The binder covers a surface formed by the N-terminal residues and first helix of the target, together with a neighbouring strand. The target is UPF0235 protein GF371_04625 from a Candidatus Woesearchaeota archaeon, possibly a single domain of it, and the binder is an antibody Fv. All structures and binding effects here are computed, not measured, and may be mistaken.

Target sequence: MARILAKYIKDNKLQVRIIPNSGRNEILGWDSSRKELKIKINAPPEKNKANTELLKFLKKELKRPVELIKGNKSRTKTVLVH

Starting design: VH: DVQLQESGPGLVKPSQSLSLTCSVTGYTSNSYQLWNWIRQFPGNKLEWMGYIEPSGGTTYNPSLKNRVSITRDTSKNQFFLKLNSVTAEDTARYYCTRQTNDSEYWGQGTLVTVSA VL: DIVMTQSQKFMSTSVGDRVSITCKASQNINQLLAWYQQKPGQSPKLLIYSASTRSTGVPDRFTGSGSGTDFTLTINNMKSEDLADYFCQQEDSDTYTFGAGTKLELK

Predicted starting complex, target first:
């Protein structure tokens, strides 16, 4: 499990807010007031492209399987971490 | 590999500000990381002072929050510590670190003495 | 603040021994605990993170265990290069705090 990110996972769920159409994938930081991890995604927002790229990126960062369970069409999403 | 080097004045007078630079070389990853300042007092006690995130957001030790600031210059791969209103109790070895999800890199540390 | 307590400041040991260093957190920190080794004249080095995961290059004679509030670093088959200060650190939430350290010494 990822050492820093583990503290943001509650009940195997990670709250994220994505910024699509970015030049690279990058975790920016934790927004403590919104309780969300802010993430740049190198993909357009439409047709699941941002979602596919987000899950691929998070699987690599967490070294764990991940699944989108909320926010399919929203910039704010809930990711299940297995 | 990543190398960190602290620099700054080794002697600071009470009531003044301590300013340190961490210079980072060999850095090639964009993995999520926290850039920390940690100090070690005489007697070996360690105290985390704060970190800065890729967003530029900072988090500080509550015991220091009104005295400490951390900033960065990403174009020079440097980040900075400022500690205001120092006293002799701030005498310590100051380290900068790069923390990732599975690793941590430390500088050598620089000794700062606060003395009249 | 989460207070991290290492109740033994010093421990006397011999080469070949099995040594256990304890660390207690003032509240539940799940598995968000790191162990550091610091040899004289050196910076601290990360040994263990997430309570039980060894950092890259750390020999397998170092093992971490525990969760919640009670944590242990165990060194099996102690070697002379293992003589150092050992610190625990909690990594839960907003503020990182360290234990006061345990120094391993030869008998």
């Amino acid at each position: 499990m990822a050492r820093i990110l583990a503290k943001y996972i509650k009940d195997n769920k990670l709250q994220v807010r994505i910024i699509p159409n970015s030049g690279r994938n990058e975790i920016l930081g934790w927004d403590s007031s919104r309780k969300e991890l802010k993430i740049k995604i190198n993909a357009p927002p439409e047709k699941n492209k941002a979602n596919t790229e987000l899950l691929k990126f998070l699987k690599k960062e967490l070294k764990r399987p991940v699944e989108l369970i909320k926010g399919n069409k929203s910039r704010t999403k809930t990711v299940l971490v297995h | 590999d990543v190398q960190l080097q602290e620099s700054g004045p080794g002697l600071v007078k009470p009531s003044q500000s301590l300013s340190l630079t961490c210079s980072v070389t060999g850095y090639t990853s964009n993995s999520y990381q926290l850039w920390n300042w940690i100090r070690q007092f005489p007697g070996n006690k360690l105290e985390w002072m704060g970190y800065i995130e890729p967003s530029g957001g900072t988090t500080y030790n509550p015991s220091l929050k009104n005295r400490v600031s951390i900033t960065r210059d990403t174009s020079k791969n440097q980040f900075f510590l400022k500690l205001n209103s120092v006293t002799a109790e701030d005498t310590a070895r100051y380290y900068c670190t790069r923390q990732t999800n599975d690793s941590e890199y430390w500088g050598q540390g620089t000794l700062v003495t606060v003395s009249a | 603040d989460i207070v991290m307590t290492q109740s033994q400041k010093f421990m006397s040991t011999s080469v070949g021994d099995r040594v256990s260093i304890t660390c207690k957190a003032s509240q539940n920190i799940n598995q968000l605990l790191a162990w550091y080794q610091q040899k004289p004249g050196q910076s601290p080095k990360l040994l263990i993170y997430s309570a039980s995961t060894r950092s890259t290059g750390v020999p397998d004679r170092f093992t971490g265990s525990g969760s919640g509030t009670d944590f242990t670093l165990t060194i099996n088959n102690m070697k002379s290069e293992d003589l150092a200060d050992y610190f625990c650190q909690q990594e839960d939430s907003d503020t990182y705090t360290f234990g006061a350290g345990t120094k391993l010494e030869l008998k």

Heavy- and light-chain residues carry the prefixes H: and L: and are numbered sequentially along each chain; target residues have no prefix. Each trial is compared with the reference, the best design so far, which is initially the starting design.

Trial 1 combines H:Y32W + L:S93Q. In CDR-H1, H:Y32 lies against I4, L5, I27 and G29, while L:S93 in CDR-L3 only grazes K7. The pair is predicted to be strongly deleterious. The tryptophan additionally reaches Y8 and L37, and the glutamine remains peripheral, but H:N101 and H:S103 each lose a hydrogen bond to R3. The larger ring may disturb the neighbouring CDR-H3.

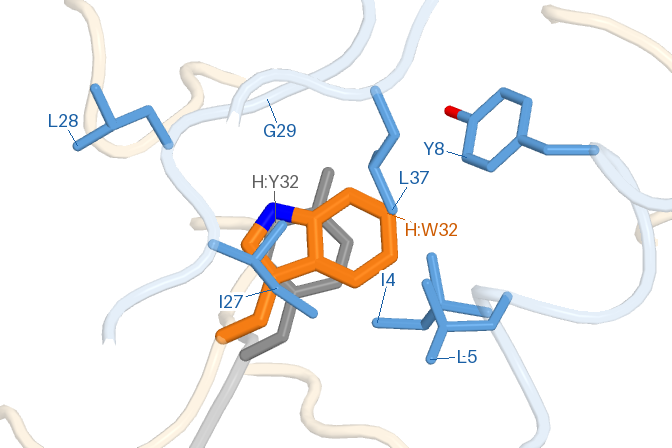
H:Y32W near I4, L5, Y8 and I27, with the old side chain gray, the new one orange and target residues blue. Each close-up shows one of several predicted models, with close polar atoms joined by dashes; some don't hold up in repeat predictions, and the text doesn't count them.

Trial 2, H:Y32L, puts a branched aliphatic residue in place of the ring touching I4, L5, I27 and G29. Computed binding goes down. Leucine misses G29, the same R3 bonds disappear, and H:D102 loses its salt bridge to K63. Hydrophobicity alone seems insufficient here.

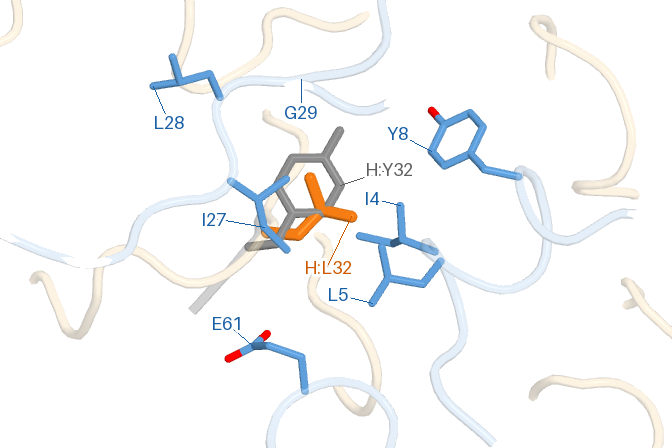
H:Y32L with I4, L5, I27 and G29.

Trial 3 substitutes a smaller residue for that tyrosine, H:Y32V, and scores below the reference. Valine retains I4, L5 and I27 but not G29, and H:N101 loosens its hold on R3 and L5. The short side chain probably underfills the site.

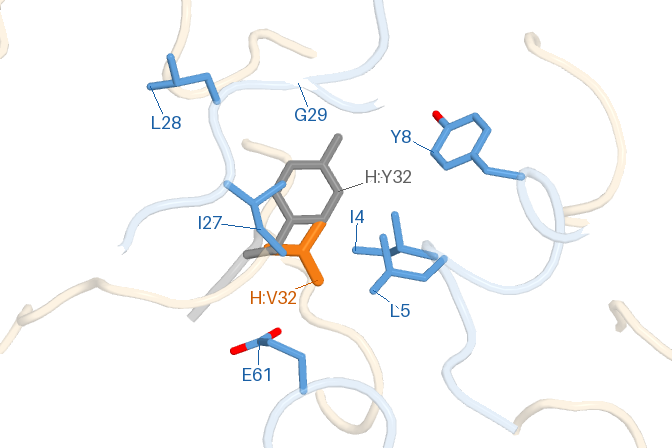
H:Y32V with I4, L5, I27 and G29.

Trial 4 tests H:S55L in CDR-H2, where serine rests against L28 and shares a main-chain hydrogen bond with it. The variant is less likely to bind, by the model. Leucine touches L28, G29, D31 and K38, but the main-chain bond is lost, as are the strand contacts of H:E53 and H:P54. Its bulk probably displaces the loop.

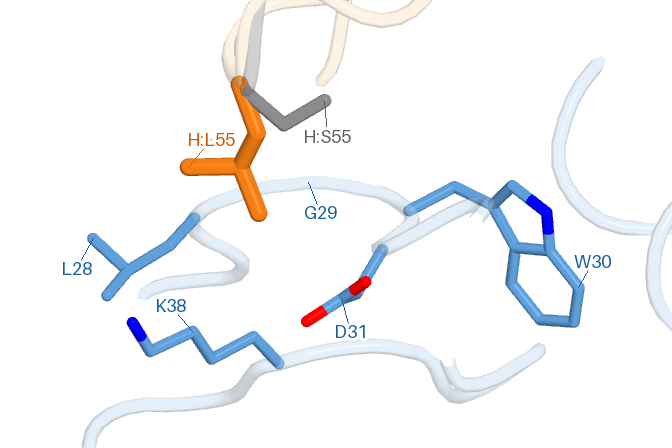
H:S55L near L28, G29, D31 and K38, with the old binder superposed on the new pose.

Trial 5 makes H:Y32W alone, at the position bridging I4 and L5 to I27 and G29. The predicted effect is strongly negative. The indole trades L5 for L28, and H:S103 again loses its bond to R3. Tryptophan thus suffices for a large loss, perhaps because it is oversized for the space between helix and strand.

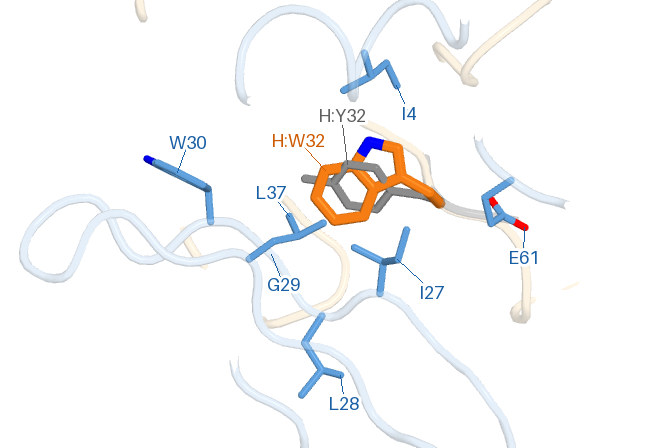
H:Y32W with I4, I27, L28 and G29.

Trial 6, H:S55D, places a charge on the residue paired with L28. Computed binding goes up, and this variant becomes the reference. Aspartate preserves both interactions with L28 and adds a salt bridge to K38. A short acidic side chain apparently reaches the lysine without displacing the loop.

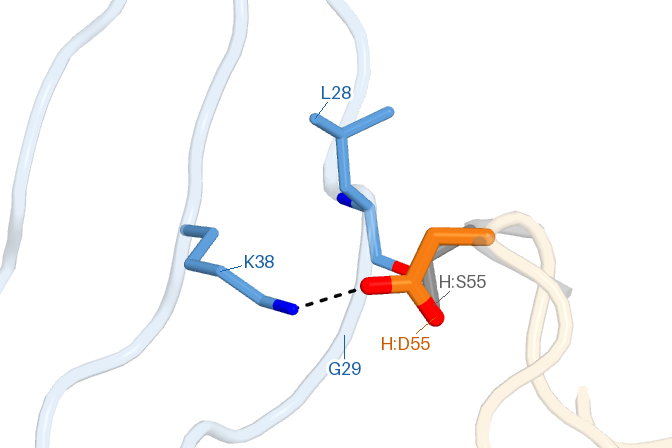
H:S55D with L28, G29 and K38.

Trial 7 introduces H:Y32P, where tyrosine now contacts I4, L5 and I27. It scores far below the reference. Proline keeps only I4 and I27; besides covering less surface, it may constrain the CDR-H1 backbone unfavorably.

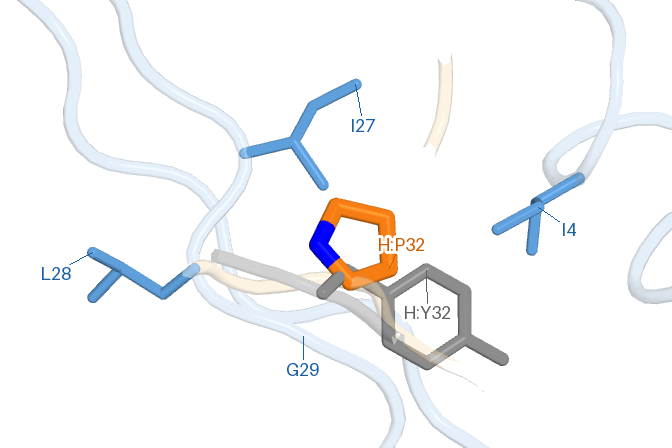
H:Y32P near I4 and I27, with the old binder superposed on the new pose.

Trial 8, H:L34F, enlarges a CDR-H1 residue that lies against I4. The change is predicted to be neutral and is not kept. Phenylalanine touches K7 as well, but H:Y51 and L:Y96 lose hydrogen bonds to that lysine, so gains and losses may cancel.

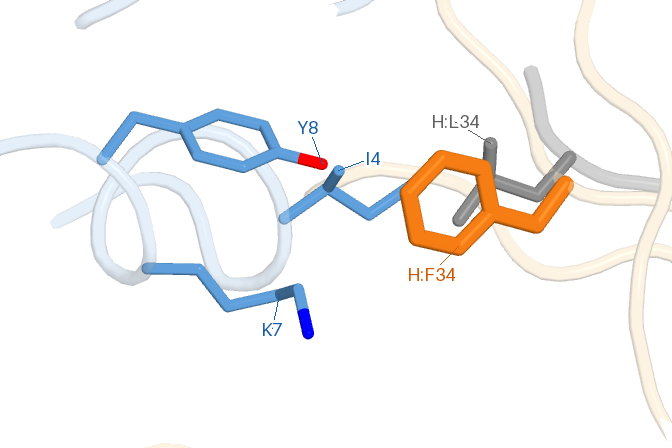
H:L34F with I4, K7 and Y8.

Trial 9 makes L:Y49M at a framework position flanking R3. Computed binding is essentially unchanged, and the reference stands. Methionine makes the same contact, suggesting that an aromatic ring is not required.

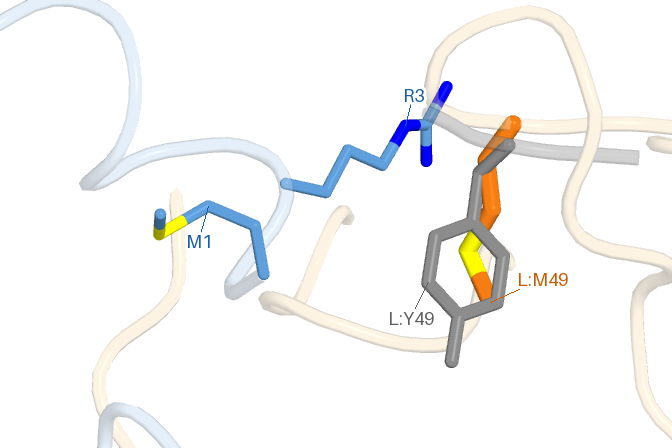
L:Y49M with M1 and R3.

Trial 10 combines H:P54L + H:T100M + L:E91T. The proline contacts L28, the threonine skirts R3 and I4, and the glutamate forms a salt bridge with R3. The predicted effect is negative. H:L54 adds E26 and H:M100 stays marginal, while L:T91 cannot supply the salt bridge. The lost charge pair is a plausible cause, though it is not isolated.

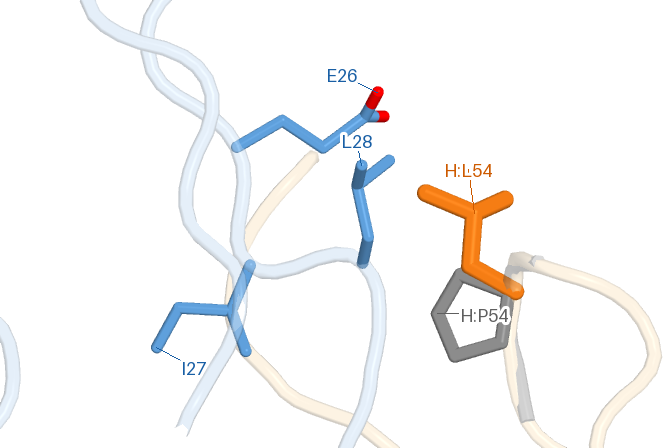
H:P54L with E26, I27 and L28.

Trial 11 pairs H:Y32P + L:Y96W, replacing one tyrosine beside I4, L5 and I27 and another hydrogen-bonded to K7. The variant is much less likely to bind, by the model. Proline retains those neighbours, but the K7 bond is lost and the pose shifts, taking H:E53 and H:P54 off the strand and bringing H:D55 near the like-charged D31. Given trial 7, the proline could account for much of the loss.

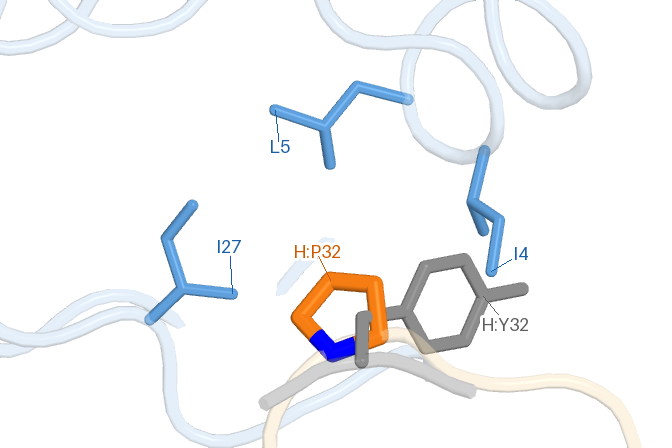
H:Y32P near I4, L5 and I27, with the old binder superposed on the new pose.

Trial 12 tests H:E53Q + L:D92Y. The glutamate lies over G29 and hydrogen-bonds to the W30 backbone; the aspartate is at the fringe of K7 and K10. The pair is predicted to be beneficial and is carried forward. Glutamine keeps both interactions, and the tyrosine only brushes K7. The contacts do not explain the gain, and neither change can be credited alone.

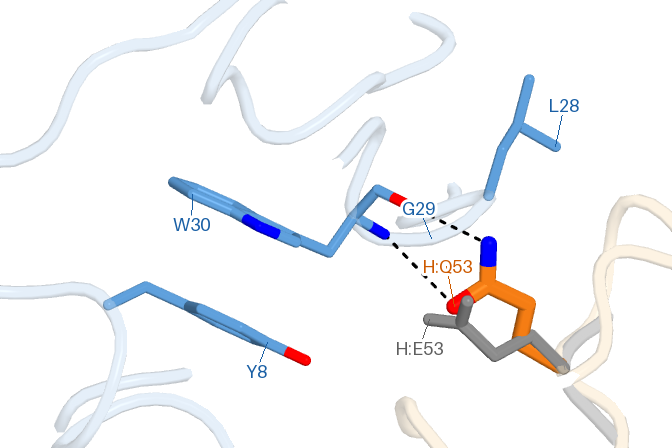
H:E53Q with L28, G29 and W30.

Trial 13 combines H:W35K + H:S103G + H:E104D. H:W35 has no persistent target contact, whereas in CDR-H3 the H:S103 backbone hydrogen-bonds to R3 and H:E104 forms a salt bridge with it. The variant scores above the reference and replaces it. Both R3 interactions persist, the lysine makes no stable target contact, and L:Y96 loses its bond to K7. Glycine and the shorter acid might fit the loop better around R3, but the contacts reveal no clear cause.

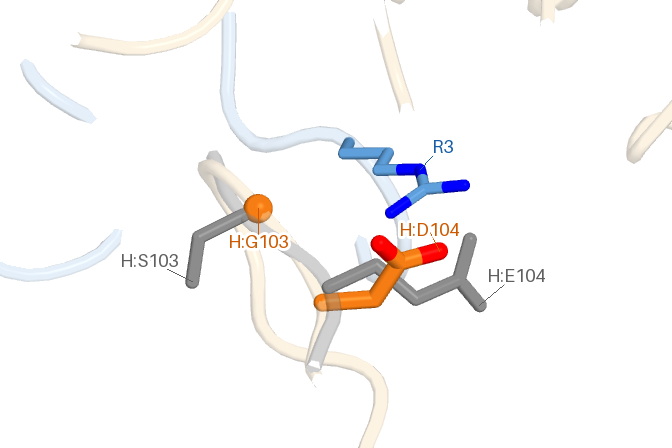
H:S103G + H:E104D with R3.

Trial 14 makes H:Q53H + H:D104Q + L:Y96Q. These residues respectively engage G29 and W30, pair with the charge of R3, and lightly touch K7. Computed binding goes down sharply. Histidine loses the W30 bond, H:Q104 offers R3 only a neutral hydrogen bond, and L:Q96 leaves the interface. Weakening the strand and arginine contacts together probably outweighs a new salt bridge between L:D94 and K7.

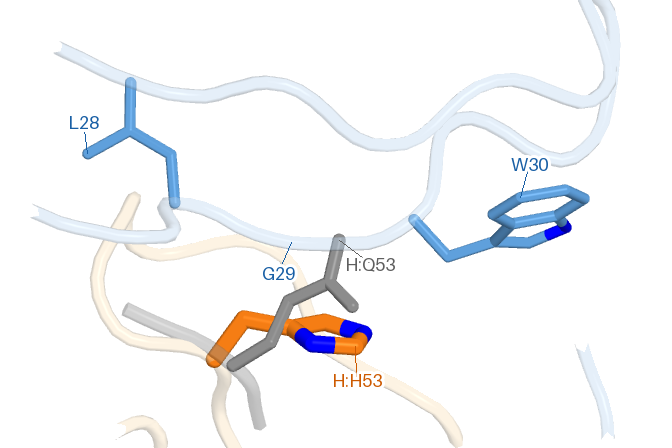
H:Q53H with L28, G29 and W30.

Trial 15, H:Q53I, alters only the residue that covers G29 and bonds to W30. It is predicted to be deleterious. Isoleucine scarcely reaches the strand and has no polar group for the W30 backbone, which suggests that this hydrogen bond matters.

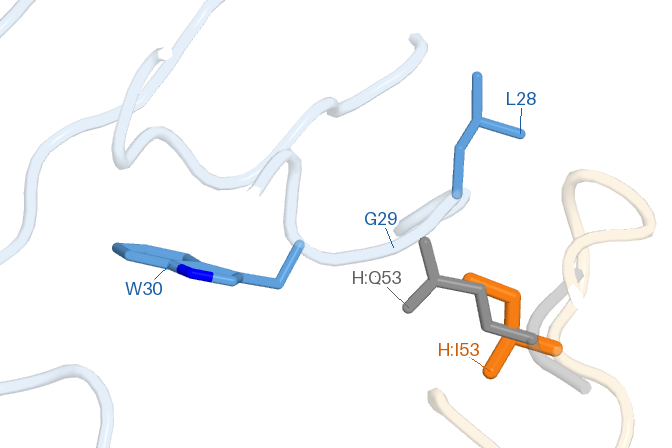
H:Q53I with L28, G29 and W30.

Trial 16 pairs H:Q33Y + H:D55S, changing a residue marginal to I4 and reverting the aspartate that engages L28 and K38. The predicted effect is neutral, so the reference stays. Tyrosine remains marginal, and serine keeps the L28 interactions without the salt bridge. Either that bridge matters less in this background or H:Y33 compensates.

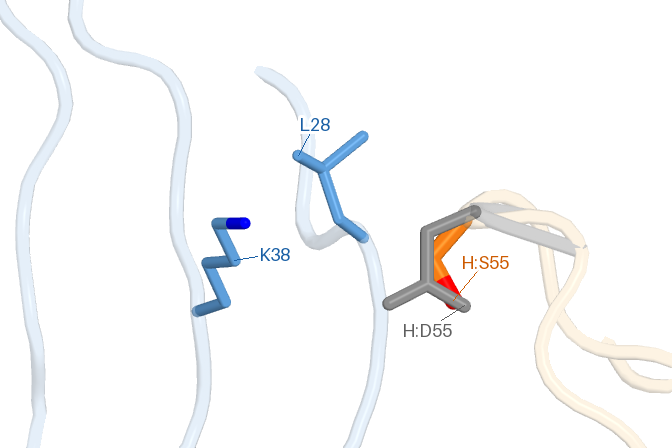
H:D55S with L28 and K38.

Trial 17 combines H:Y32R + L:S93N + L:Y96N. H:Y32 contacts I4, L5, I27 and G29, and both light-chain residues graze K7. The set is predicted to be strongly deleterious. The asparagines stay peripheral, while arginine turns toward M1 and forms a salt bridge with E61, and H:N101 loses bonds to R3 and L5. Vacating the hydrophobic patch is the likeliest cost.

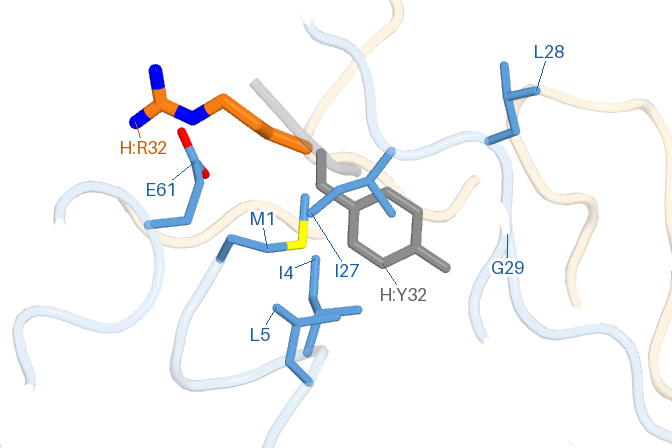
H:Y32R with M1, I4, L5, I27 and E61.

Trial 18 tests H:Y32L + H:D55H + H:Q99D. The tyrosine spans helix and strand, the aspartate engages L28 and K38, and the glutamine lies against R3 and I4. The variant scores below the reference. Leucine again misses G29, histidine exchanges K38 for G29 and W30, and H:D99 gains a salt bridge to R3 as H:D104 loses its own. The acids may compete, although H:Y32L was already unfavorable alone.

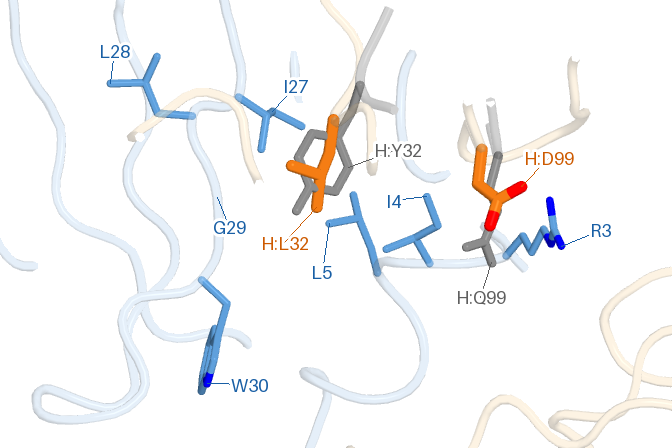
H:Y32L + H:Q99D with R3, I4, L5 and I27.

The best design is that of trial 13, carrying H:W35K + H:E53Q + H:S55D + H:S103G + H:E104D + L:D92Y. It is much more likely to bind than the starting design, by the model, and its interface is predicted with confidence.

Final design: VH: DVQLQESGPGLVKPSQSLSLTCSVTGYTSNSYQLKNWIRQFPGNKLEWMGYIQPDGGTTYNPSLKNRVSITRDTSKNQFFLKLNSVTAEDTARYYCTRQTNDGDYWGQGTLVTVSA VL: DIVMTQSQKFMSTSVGDRVSITCKASQNINQLLAWYQQKPGQSPKLLIYSASTRSTGVPDRFTGSGSGTDFTLTINNMKSEDLADYFCQQEYSDTYTFGAGTKLELK

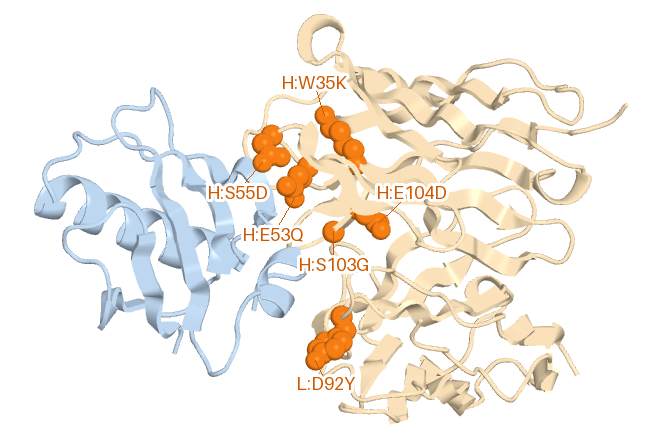
The final complex, with the target pale blue, the binder pale orange and side chains that differ from the start as orange spheres.

The predictions favor a binder that encloses R3, with acids at H:104 and L:91, hydrogen bonds from L:Y36 and the H:103 backbone, and tyrosine or methionine at L:49. H:N101 bonds to the backbone of the target's N-terminal segment and H:D102 pairs with K63, although neither was varied. The hydrophobic patch of I4, L5 and I27 prefers tyrosine at H:32 to every replacement tried, supported by leucine or phenylalanine at H:34. Along the L28–W30 strand, the model favors a hydrogen-bonding side chain such as glutamine at H:53 and a small polar one at H:55, where aspartate can also reach K38. It disfavors larger, aliphatic or proline replacements at H:32, branched hydrophobes at H:53 or H:55, and combinations that remove an acid from R3. Additional contacts are not expected to help when they come at the expense of these interactions.